The starting design was an antibody Fv, a VH paired with a VL, and the modelling could not place it reliably on its target, an Ada DNA repair metal-binding domain-containing protein from Bacillota. All structures and effects on binding here are a structure prediction model's estimates, presumably reasonable but never measured. Residues are numbered sequentially along each chain, and those without a VH or VL label belong to the target.

Target: MEREEKIKAVKNKDKRYDGQFFVAVKSTKIVCCPSCSSRTPLEKNIVFFDTLEEALINGYRPCKRCKPEMI

Starting design: VH: DVQLVESGGGLVQPGGSRKLSCSASGFTFSDYAMHWVRQAPEKGLEWVAYIIRDGKVAYYADTVKGRFTISRDDPKNTLFLQMTSLRSEDTAMYYCVRFKFSLHEPPELFWGQGTTLTVSS VL: DIVMTQATSSVPVTPGESVSISCRSSKSVQDDEGTSSLYWFLQRPGQSPQLLIYRASNRYSGVPDRFSGSGSGTAFTLTISRLEAEDVGVYYCMQSWETPYTFGAGTKLELK

Folding the sequences together gives this model.
Amino acid sequence: MEREEKIKAVKNKDKRYDGQFFVAVKSTKIVCCPSCSSRTPLEKNIVFFDTLEEALINGYRPCKRCKPEMI
Amino acid sequence: DVQLVESGGGLVQPGGSRKLSCSASGFTFSDYAMHWVRQAPEKGLEWVAYIIRDGKVAYYADTVKGRFTISRDDPKNTLFLQMTSLRSEDTAMYYCVRFKFSLHEPPELFWGQGTTLTVSS
Amino acid sequence: DIVMTQATSSVPVTPGESVSISCRSSKSVQDDEGTSSLYWFLQRPGQSPQLLIYRASNRYSGVPDRFSGSGSGTAFTLTISRLEAEDVGVYYCMQSWETPYTFGAGTKLELK
Repeated sequence: MEREEKIKAVKNKDKRYDGQFFVAVKSTKIVCCPSCSSRTPLEKNIVFFDTLEEALINGYRPCKRCKPEMI
Repeated sequence: DVQLVESGGGLVQPGGSRKLSCSASGFTFSDYAMHWVRQAPEKGLEWVAYIIRDGKVAYYADTVKGRFTISRDDPKNTLFLQMTSLRSEDTAMYYCVRFKFSLHEPPELFWGQGTTLTVSS
Repeated sequence: DIVMTQATSSVPVTPGESVSISCRSSKSVQDDEGTSSLYWFLQRPGQSPQLLIYRASNRYSGVPDRFSGSGSGTAFTLTISRLEAEDVGVYYCMQSWETPYTFGAGTKLELK
């Protein structure tokens, strides 16, 4: 998927993409699933990862709200 | 129907080793994080370990960290718990659990029947 | 670790009565949307635990409406109205807000 498509999925909180890619927020160092109920971060602060492991290795921690490790 | 069947328990001496297995059926095993939960006699329940879908990241309770290793073999639909340096306080019923969290829908939670580990001389 | 406290270990009960079981957490298990990651389980003798209530107040599929959950943040209650004999067993609360996920010590309901 291209970045623009992933951004749209995040804005729409589209649960169909949960587990397919991960939404990391540079300012908070938190990684979420696309459907996370948190407020949508600024696009410039979003880094996408294809796997949760990649996000964790890059220093992001799982969101307590959407629990991406549990999907 | 979802089925989780644990095996590999039994009697082990303190300091010994044991590998528990959980055979899964009725779902796409590779799509789920998998968990071990134990229940000691006359004690409560304890969340021991879990492993995420891709098998590369695991979590452990402090009580077992460094002694237990969770792993999975997705082609064989099998979850493992390798236990070493066993202590009497590891004596428990060990459950294999499939737990899927969801913000917007009910969680999915299934327990196996459990397998009993007894650590005693 | 978040400590889950069920102050009462055993409650003698009679079918037809209402009973409440308390659970407290050592820190909030509530997110900023107001959702508490708090679960209630029943374990009947010889069985695996079964989920009754998720996210503090939602009944799981197939759970009778005599079971209700309430509370938020750090204080939670499971209420059983018109208790039936088959409701005896050990009730556990669990939090999944932070790892490690933790259970209360359980509250046993037993017939008088």

Round 1 changed VH tyrosine 50 to phenylalanine in CDR-H2 and VH leucine 103 to serine in CDR-H3, for a predicted loss. Neither this variant nor its parent, the best design so far, had a dependable pose, so contacts could not explain it.

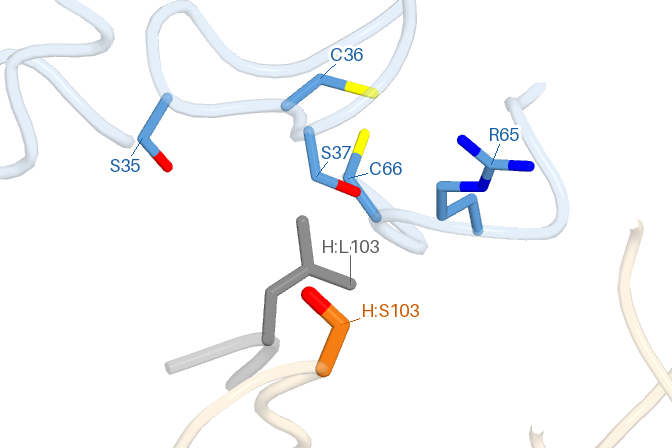
VH leucine 103 to serine is shown with Ser37 and Arg65, with the old side chain gray, the new one orange and target residues blue. Each close-up shows one of several predicted models, with close polar atoms joined by dashes; the text follows the consensus of the predictions, so the two can differ.

Round 2, VH arginine 53 to isoleucine in CDR-H2, gave a predicted loss. A long cation became a branched hydrocarbon, but the placement stayed too uncertain to interpret.

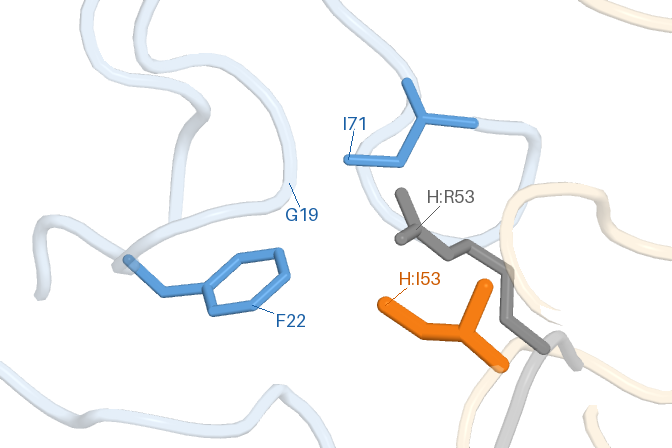
VH arginine 53 to isoleucine is shown with Gly19, Phe22 and Ile71.

In round 3, VH phenylalanine 101 to tyrosine in CDR-H3 left predicted binding about level. The added hydroxyl did not settle the pose, and the starting design remained the parent.

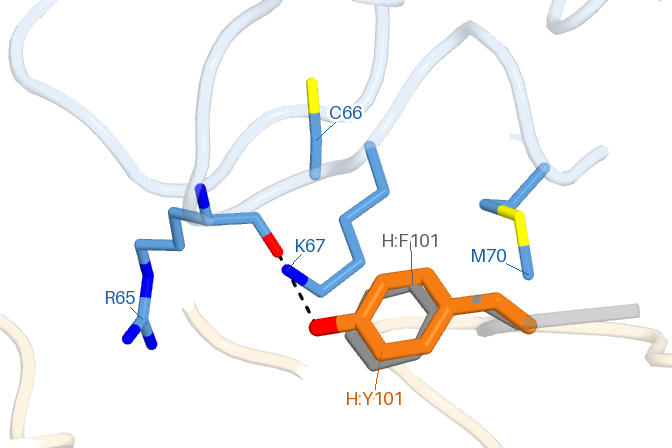
VH phenylalanine 101 to tyrosine is shown with Arg65, Cys66, Lys67 and Met70.

Round 4 paired VH lysine 56 to asparagine with VH leucine 103 to glutamate and produced a predicted gain. A defined interface appeared. VH Asn56 in CDR-H2 made a backbone hydrogen bond with Glu53 on a target helix, while VH Glu103 lay against Ser37 and Arg65, hydrogen-bonding to the serine's side chain and backbone. An acid plausibly suited that polar, positive spot, though the edits were not separated. Both were kept.

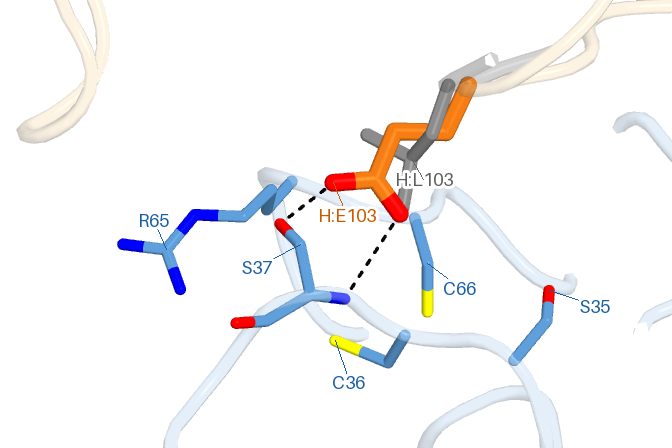
VH leucine 103 to glutamate is shown with Ser35, Ser37 and Arg65.

Round 5 took VH phenylalanine 101 to lysine, and the predicted loss was large. The ring had rested against Cys66, Lys67 and Met70, with a main-chain hydrogen bond to Met70. With lysine the pose became uncertain again, probably because a flexible cation replaced a broad ring beside an already positive loop.

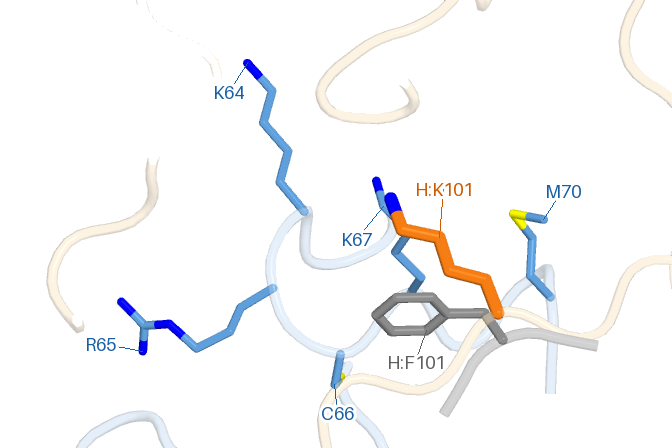
VH phenylalanine 101 to lysine, overlaid on the parent's pose, is shown with Cys66, Lys67 and Met70.

Round 6 combined VH phenylalanine 99 to tryptophan in CDR-H3 with VL serine 96 to leucine in CDR-L3, for a large predicted gain. VH Trp99 kept the contact with Met70 using a bigger ring. VL Leu96 retained the serine's backbone hydrogen bond to Lys67 and added packing against Lys67 and Met70. Together they may have buried the methionine better, and both entered the parent.

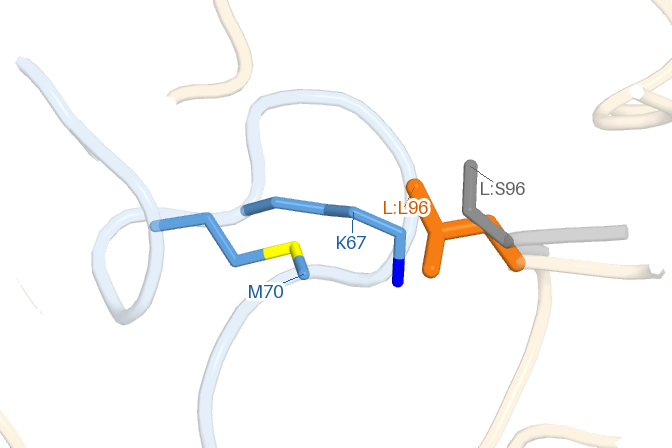
VL serine 96 to leucine is shown with Lys67 and Met70.

In round 7, VL leucine 96 to threonine and VL glutamate 98 to isoleucine brought a large predicted loss. Threonine kept the backbone bond but gave up the leucine's packing. VL Ile98 still touched Lys64 but could not form the glutamate's salt bridge. Either change could have outweighed the accompanying relief of a like-charge approach between VL Lys27 and Lys64.

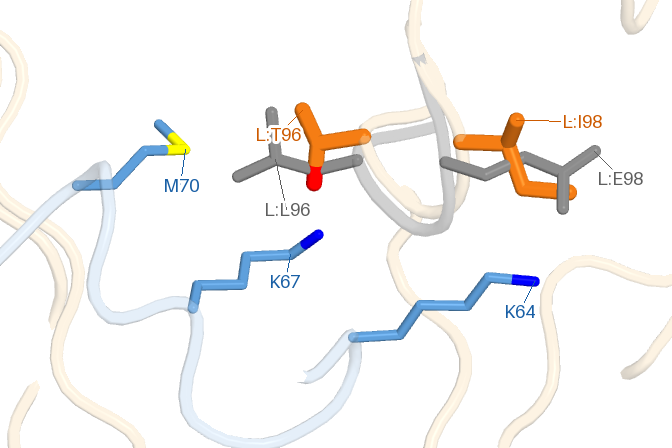
VL leucine 96 to threonine and VL glutamate 98 to isoleucine are shown with Lys64, Lys67 and Met70.

Round 8, VH valine 57 to tyrosine in CDR-H2, yielded a predicted gain and was carried forward. Valine had leaned on Glu53 and Leu56. Tyrosine stayed against Leu56 and made a backbone hydrogen bond with Glu53, suggesting that a large residue with both polar and nonpolar character suited this helix face.

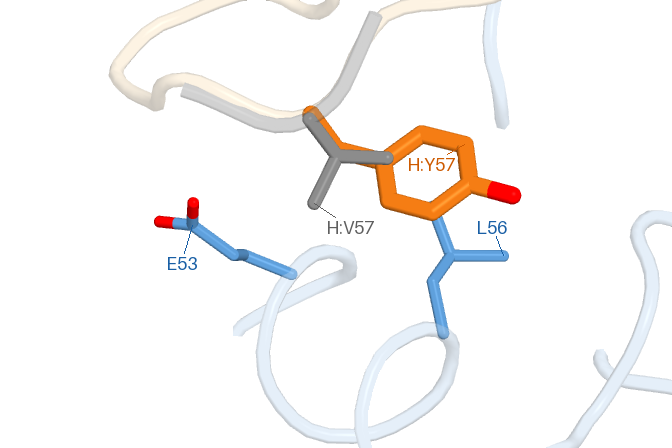
VH valine 57 to tyrosine is shown with Glu53 and Leu56.

Round 9 made three edits, VH tyrosine 50 to isoleucine, VH phenylalanine 101 to tyrosine and VL threonine 99 to isoleucine, with a predicted gain. VH Ile50 touched Glu69 as the tyrosine had. VH Tyr101 added a hydrogen bond to the Arg65 backbone, and VL Ile99 in CDR-L3 reached Glu69, where threonine had made no lasting contact. The round did not separate their contributions, and all three were kept.

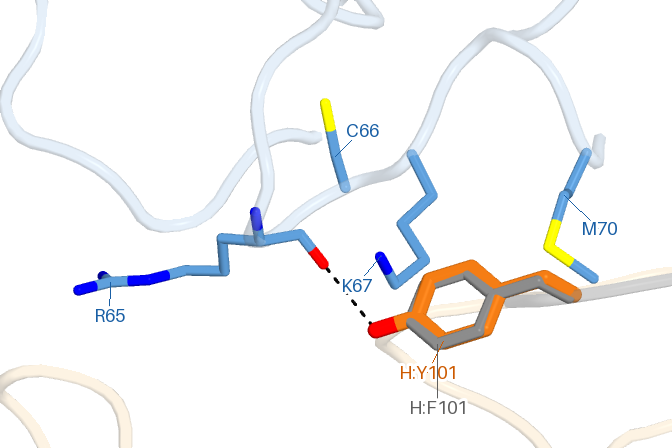
VH phenylalanine 101 to tyrosine is shown with Arg65, Cys66, Lys67 and Met70.

Round 10 changed VH alanine 33 to leucine in CDR-H1 and VL tyrosine 101 to lysine in CDR-L3. A large predicted loss followed, and the pose became unreliable. The alanine had only grazed Glu69, Met70 and Ile71, so leucine may have crowded them. Lysine also removed a ring that had hydrogen-bonded to Glu69 and touched Met70, leaving the cause ambiguous.

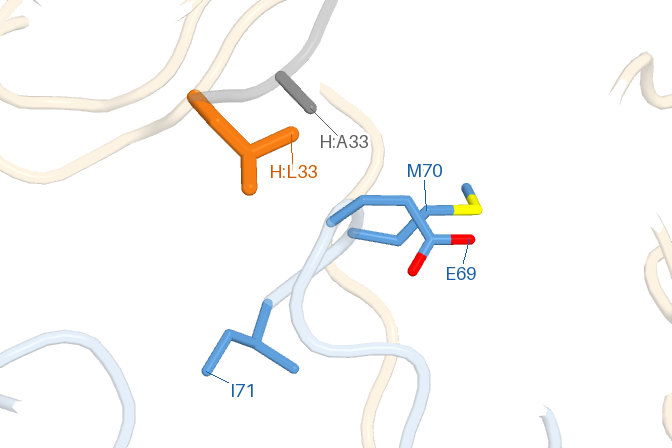
VH alanine 33 to leucine is shown with Glu69, Met70 and Ile71.

Round 11 joined VH tyrosine 57 to threonine, VH tyrosine 101 to arginine and VL glutamate 98 to glutamine, for a large predicted loss. No trustworthy pose remained. The edits removed a ring from Leu56 and Ile57, another from Cys66, Lys67 and Met70, and the charge paired with Lys64, so none could be blamed alone.

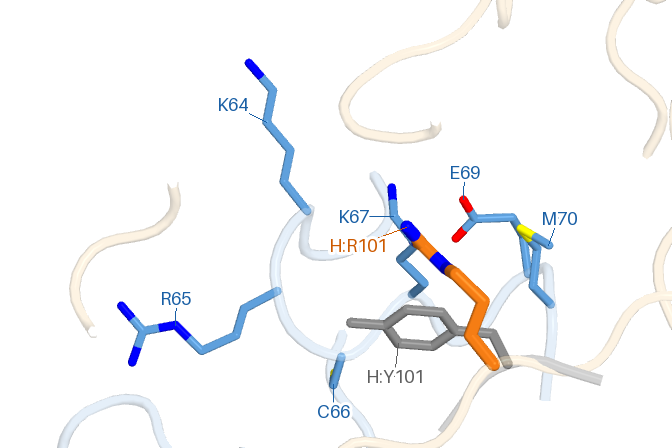
VH tyrosine 101 to arginine, overlaid on the parent's pose, is shown with Arg65, Cys66, Lys67 and Met70.

In round 12, VL leucine 96 to aspartate led to a predicted loss. Aspartate kept the backbone bond and contact with Lys67 but formed no salt bridge and no longer touched Met70. VH His35 also lost Met70, and VL Trp97 lost its backbone bond to Lys67. Nonpolar packing apparently mattered more here than an opposite charge.

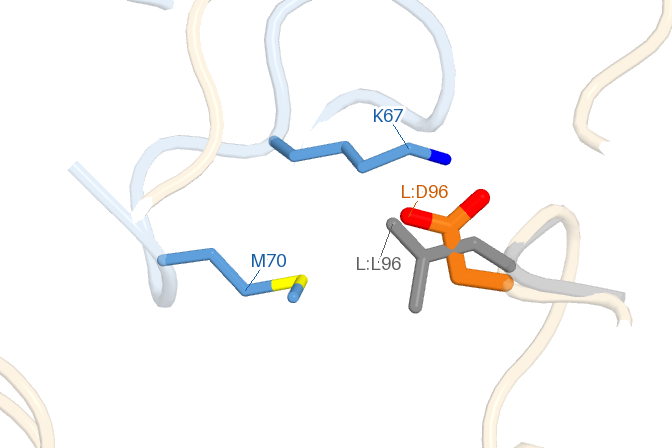
VL leucine 96 to aspartate is shown with Lys67 and Met70.

Round 13 tried VL leucine 96 to valine with VL tyrosine 101 to arginine, and predicted binding was essentially unchanged. Valine preserved the leucine's contacts, while arginine traded the tyrosine's hydrogen bond and Met70 contact for a salt bridge with Glu69. Nearby, VH Ile50 reached Met70 and VL Ser37 bonded to Lys67, but VL Trp97 lost its Lys67 bond and VL Ile99 left Glu69. The exchanges seemed to balance, and the parent stayed.

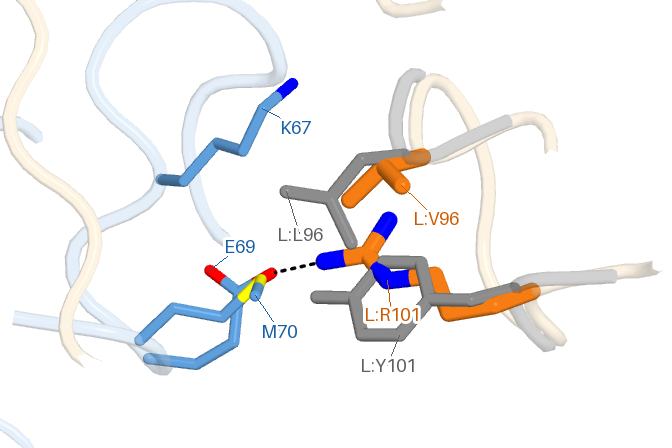
VL leucine 96 to valine and VL tyrosine 101 to arginine are shown with Lys67, Glu69 and Met70.

Round 14 returned VH tyrosine 101 to phenylalanine, with no appreciable predicted change. Only the hydrogen bond to the Arg65 backbone disappeared. The ring therefore seemed to matter more than the hydroxyl, and round 9's gain probably owed more to the isoleucines. The parent kept tyrosine.

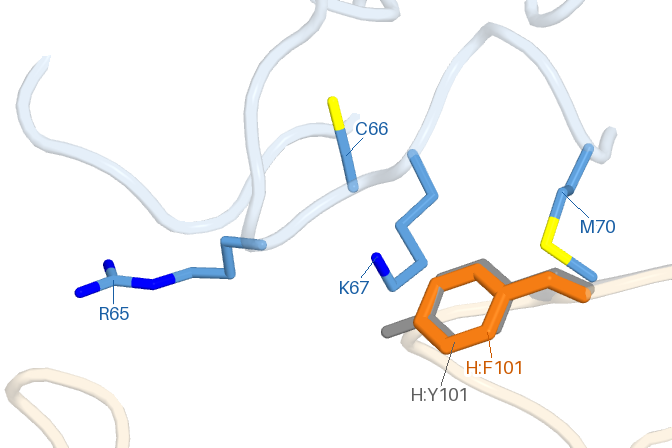
VH tyrosine 101 to phenylalanine is shown with Arg65, Cys66, Lys67 and Met70.

Round 15, VH arginine 53 to asparagine, resulted in a predicted loss. Arginine had lain along Ile71, which asparagine scarcely reached. VH Asp54 picked up contacts with Thr51 and Leu52, but VH Ile52 lost Leu56. Since isoleucine had also fared poorly here, arginine's length may have been what counted.

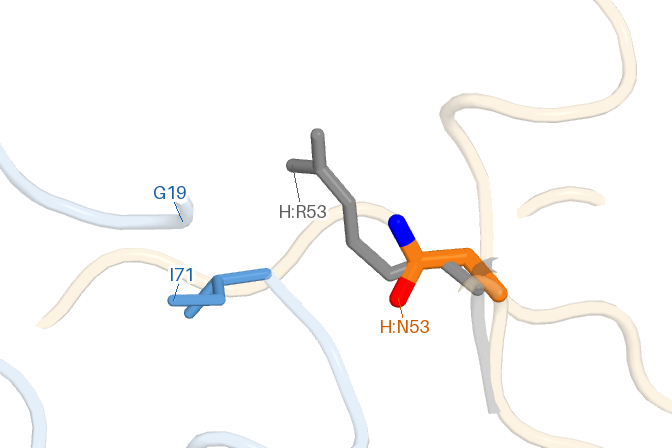
VH arginine 53 to asparagine is shown with Gly19 and Ile71.

Round 16 coupled VL serine 37 to aspartate in CDR-L1 with VL tyrosine 101 to glutamate, giving a predicted loss. Aspartate turned a glancing contact with Lys67 into a salt bridge. Glutamate, however, held neither Met70 nor Glu69, which may have repelled it. VL Trp97 also lost its Lys67 bond, and VL Ile99 its Glu69 contact.

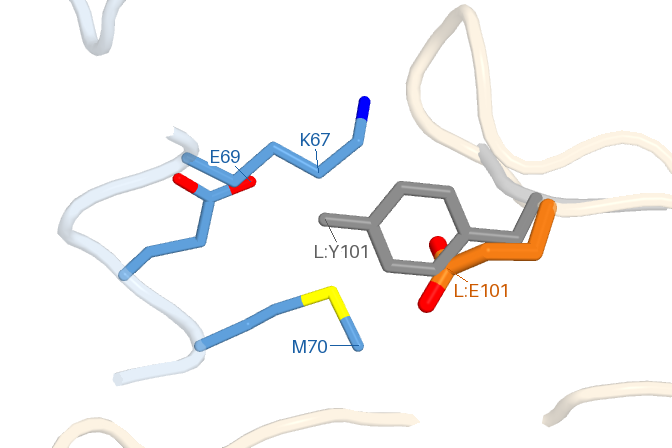
VL tyrosine 101 to glutamate is shown with Lys67, Glu69 and Met70.

In round 17, VL aspartate 32 to glycine in CDR-L1 made little predicted difference and was not kept. A salt bridge to Arg65 vanished, as did VL Glu33's packing against it. Neighboring acids, VL Asp31 and VL Glu33, may have made that bridge dispensable.

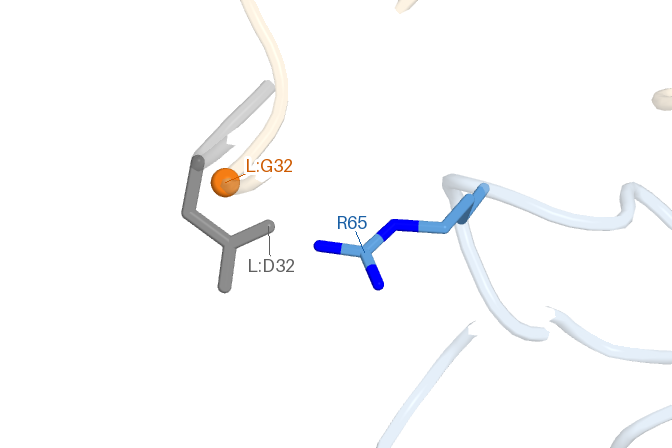
VL aspartate 32 to glycine is shown with Arg65.

Round 18 changed VH tyrosine 101 to lysine and VL leucine 96 to tyrosine, and the predicted loss was large. Lysine kept Lys67 and Met70 but lost Cys66 and the Arg65 bond, echoing its poor showing in round 5. VL Tyr96 retained only the backbone bond, perhaps being too bulky to fit. VH Lys100 reached Ile71, but VH His35 left Met70 and VL Ile99 left Glu69.

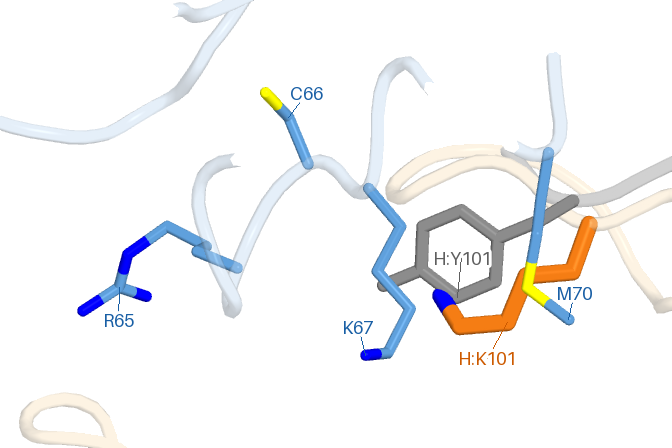
VH tyrosine 101 to lysine is shown with Arg65, Cys66, Lys67 and Met70.

The best design overall came from round 9, with a confidently modelled interface and a large predicted gain over the start. It carried VH Ile50, Asn56, Tyr57, Trp99, Tyr101 and Glu103, plus VL Leu96 and Ile99.

Final design: VH: DVQLVESGGGLVQPGGSRKLSCSASGFTFSDYAMHWVRQAPEKGLEWVAIIIRDGNYAYYADTVKGRFTISRDDPKNTLFLQMTSLRSEDTAMYYCVRWKYSEHEPPELFWGQGTTLTVSS VL: DIVMTQATSSVPVTPGESVSISCRSSKSVQDDEGTSSLYWFLQRPGQSPQLLIYRASNRYSGVPDRFSGSGSGTAFTLTISRLEAEDVGVYYCMQLWEIPYTFGAGTKLELK

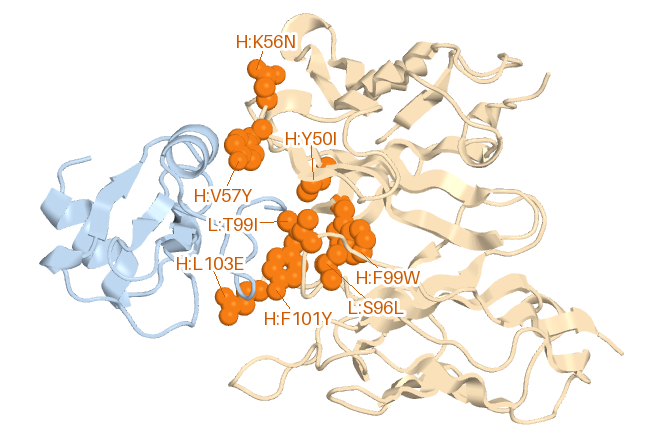
The final complex is shown with the target pale blue, the binder pale orange and side chains differing from the start as orange spheres.

The predictions favored a binder that gripped the target loop from Lys64 to Ile71 and surrounded Met70 with nonpolar surface. That meant phenylalanine or tyrosine at VH 101, leucine or possibly valine at VL 96, and support from VH Trp99 and VH His35. Glu69 was met by the isoleucines at VH 50 and VL 99 and by a hydrogen-bond donor at VL 101, tyrosine or possibly arginine. VH Tyr57 suited the helix bearing Glu53 and Leu56, with VH Asn56 beside it, and the long VH Arg53 suited Ile71.

Around this core, the favored design offered acids to the target's polar and basic residues: VL Glu98 to Lys64, the CDR-L1 cluster to Arg65, VH Glu103 to Ser37 and VH Glu105 to Lys15. The predictions argued against a cation at VH 101, aspartate at VL 96 and shorter residues at VH 53. On evidence from combined edits only, they also discouraged threonine or tyrosine at VL 96, bulk at VH 33, an acid at VL 101 and removing the charge at VL 98.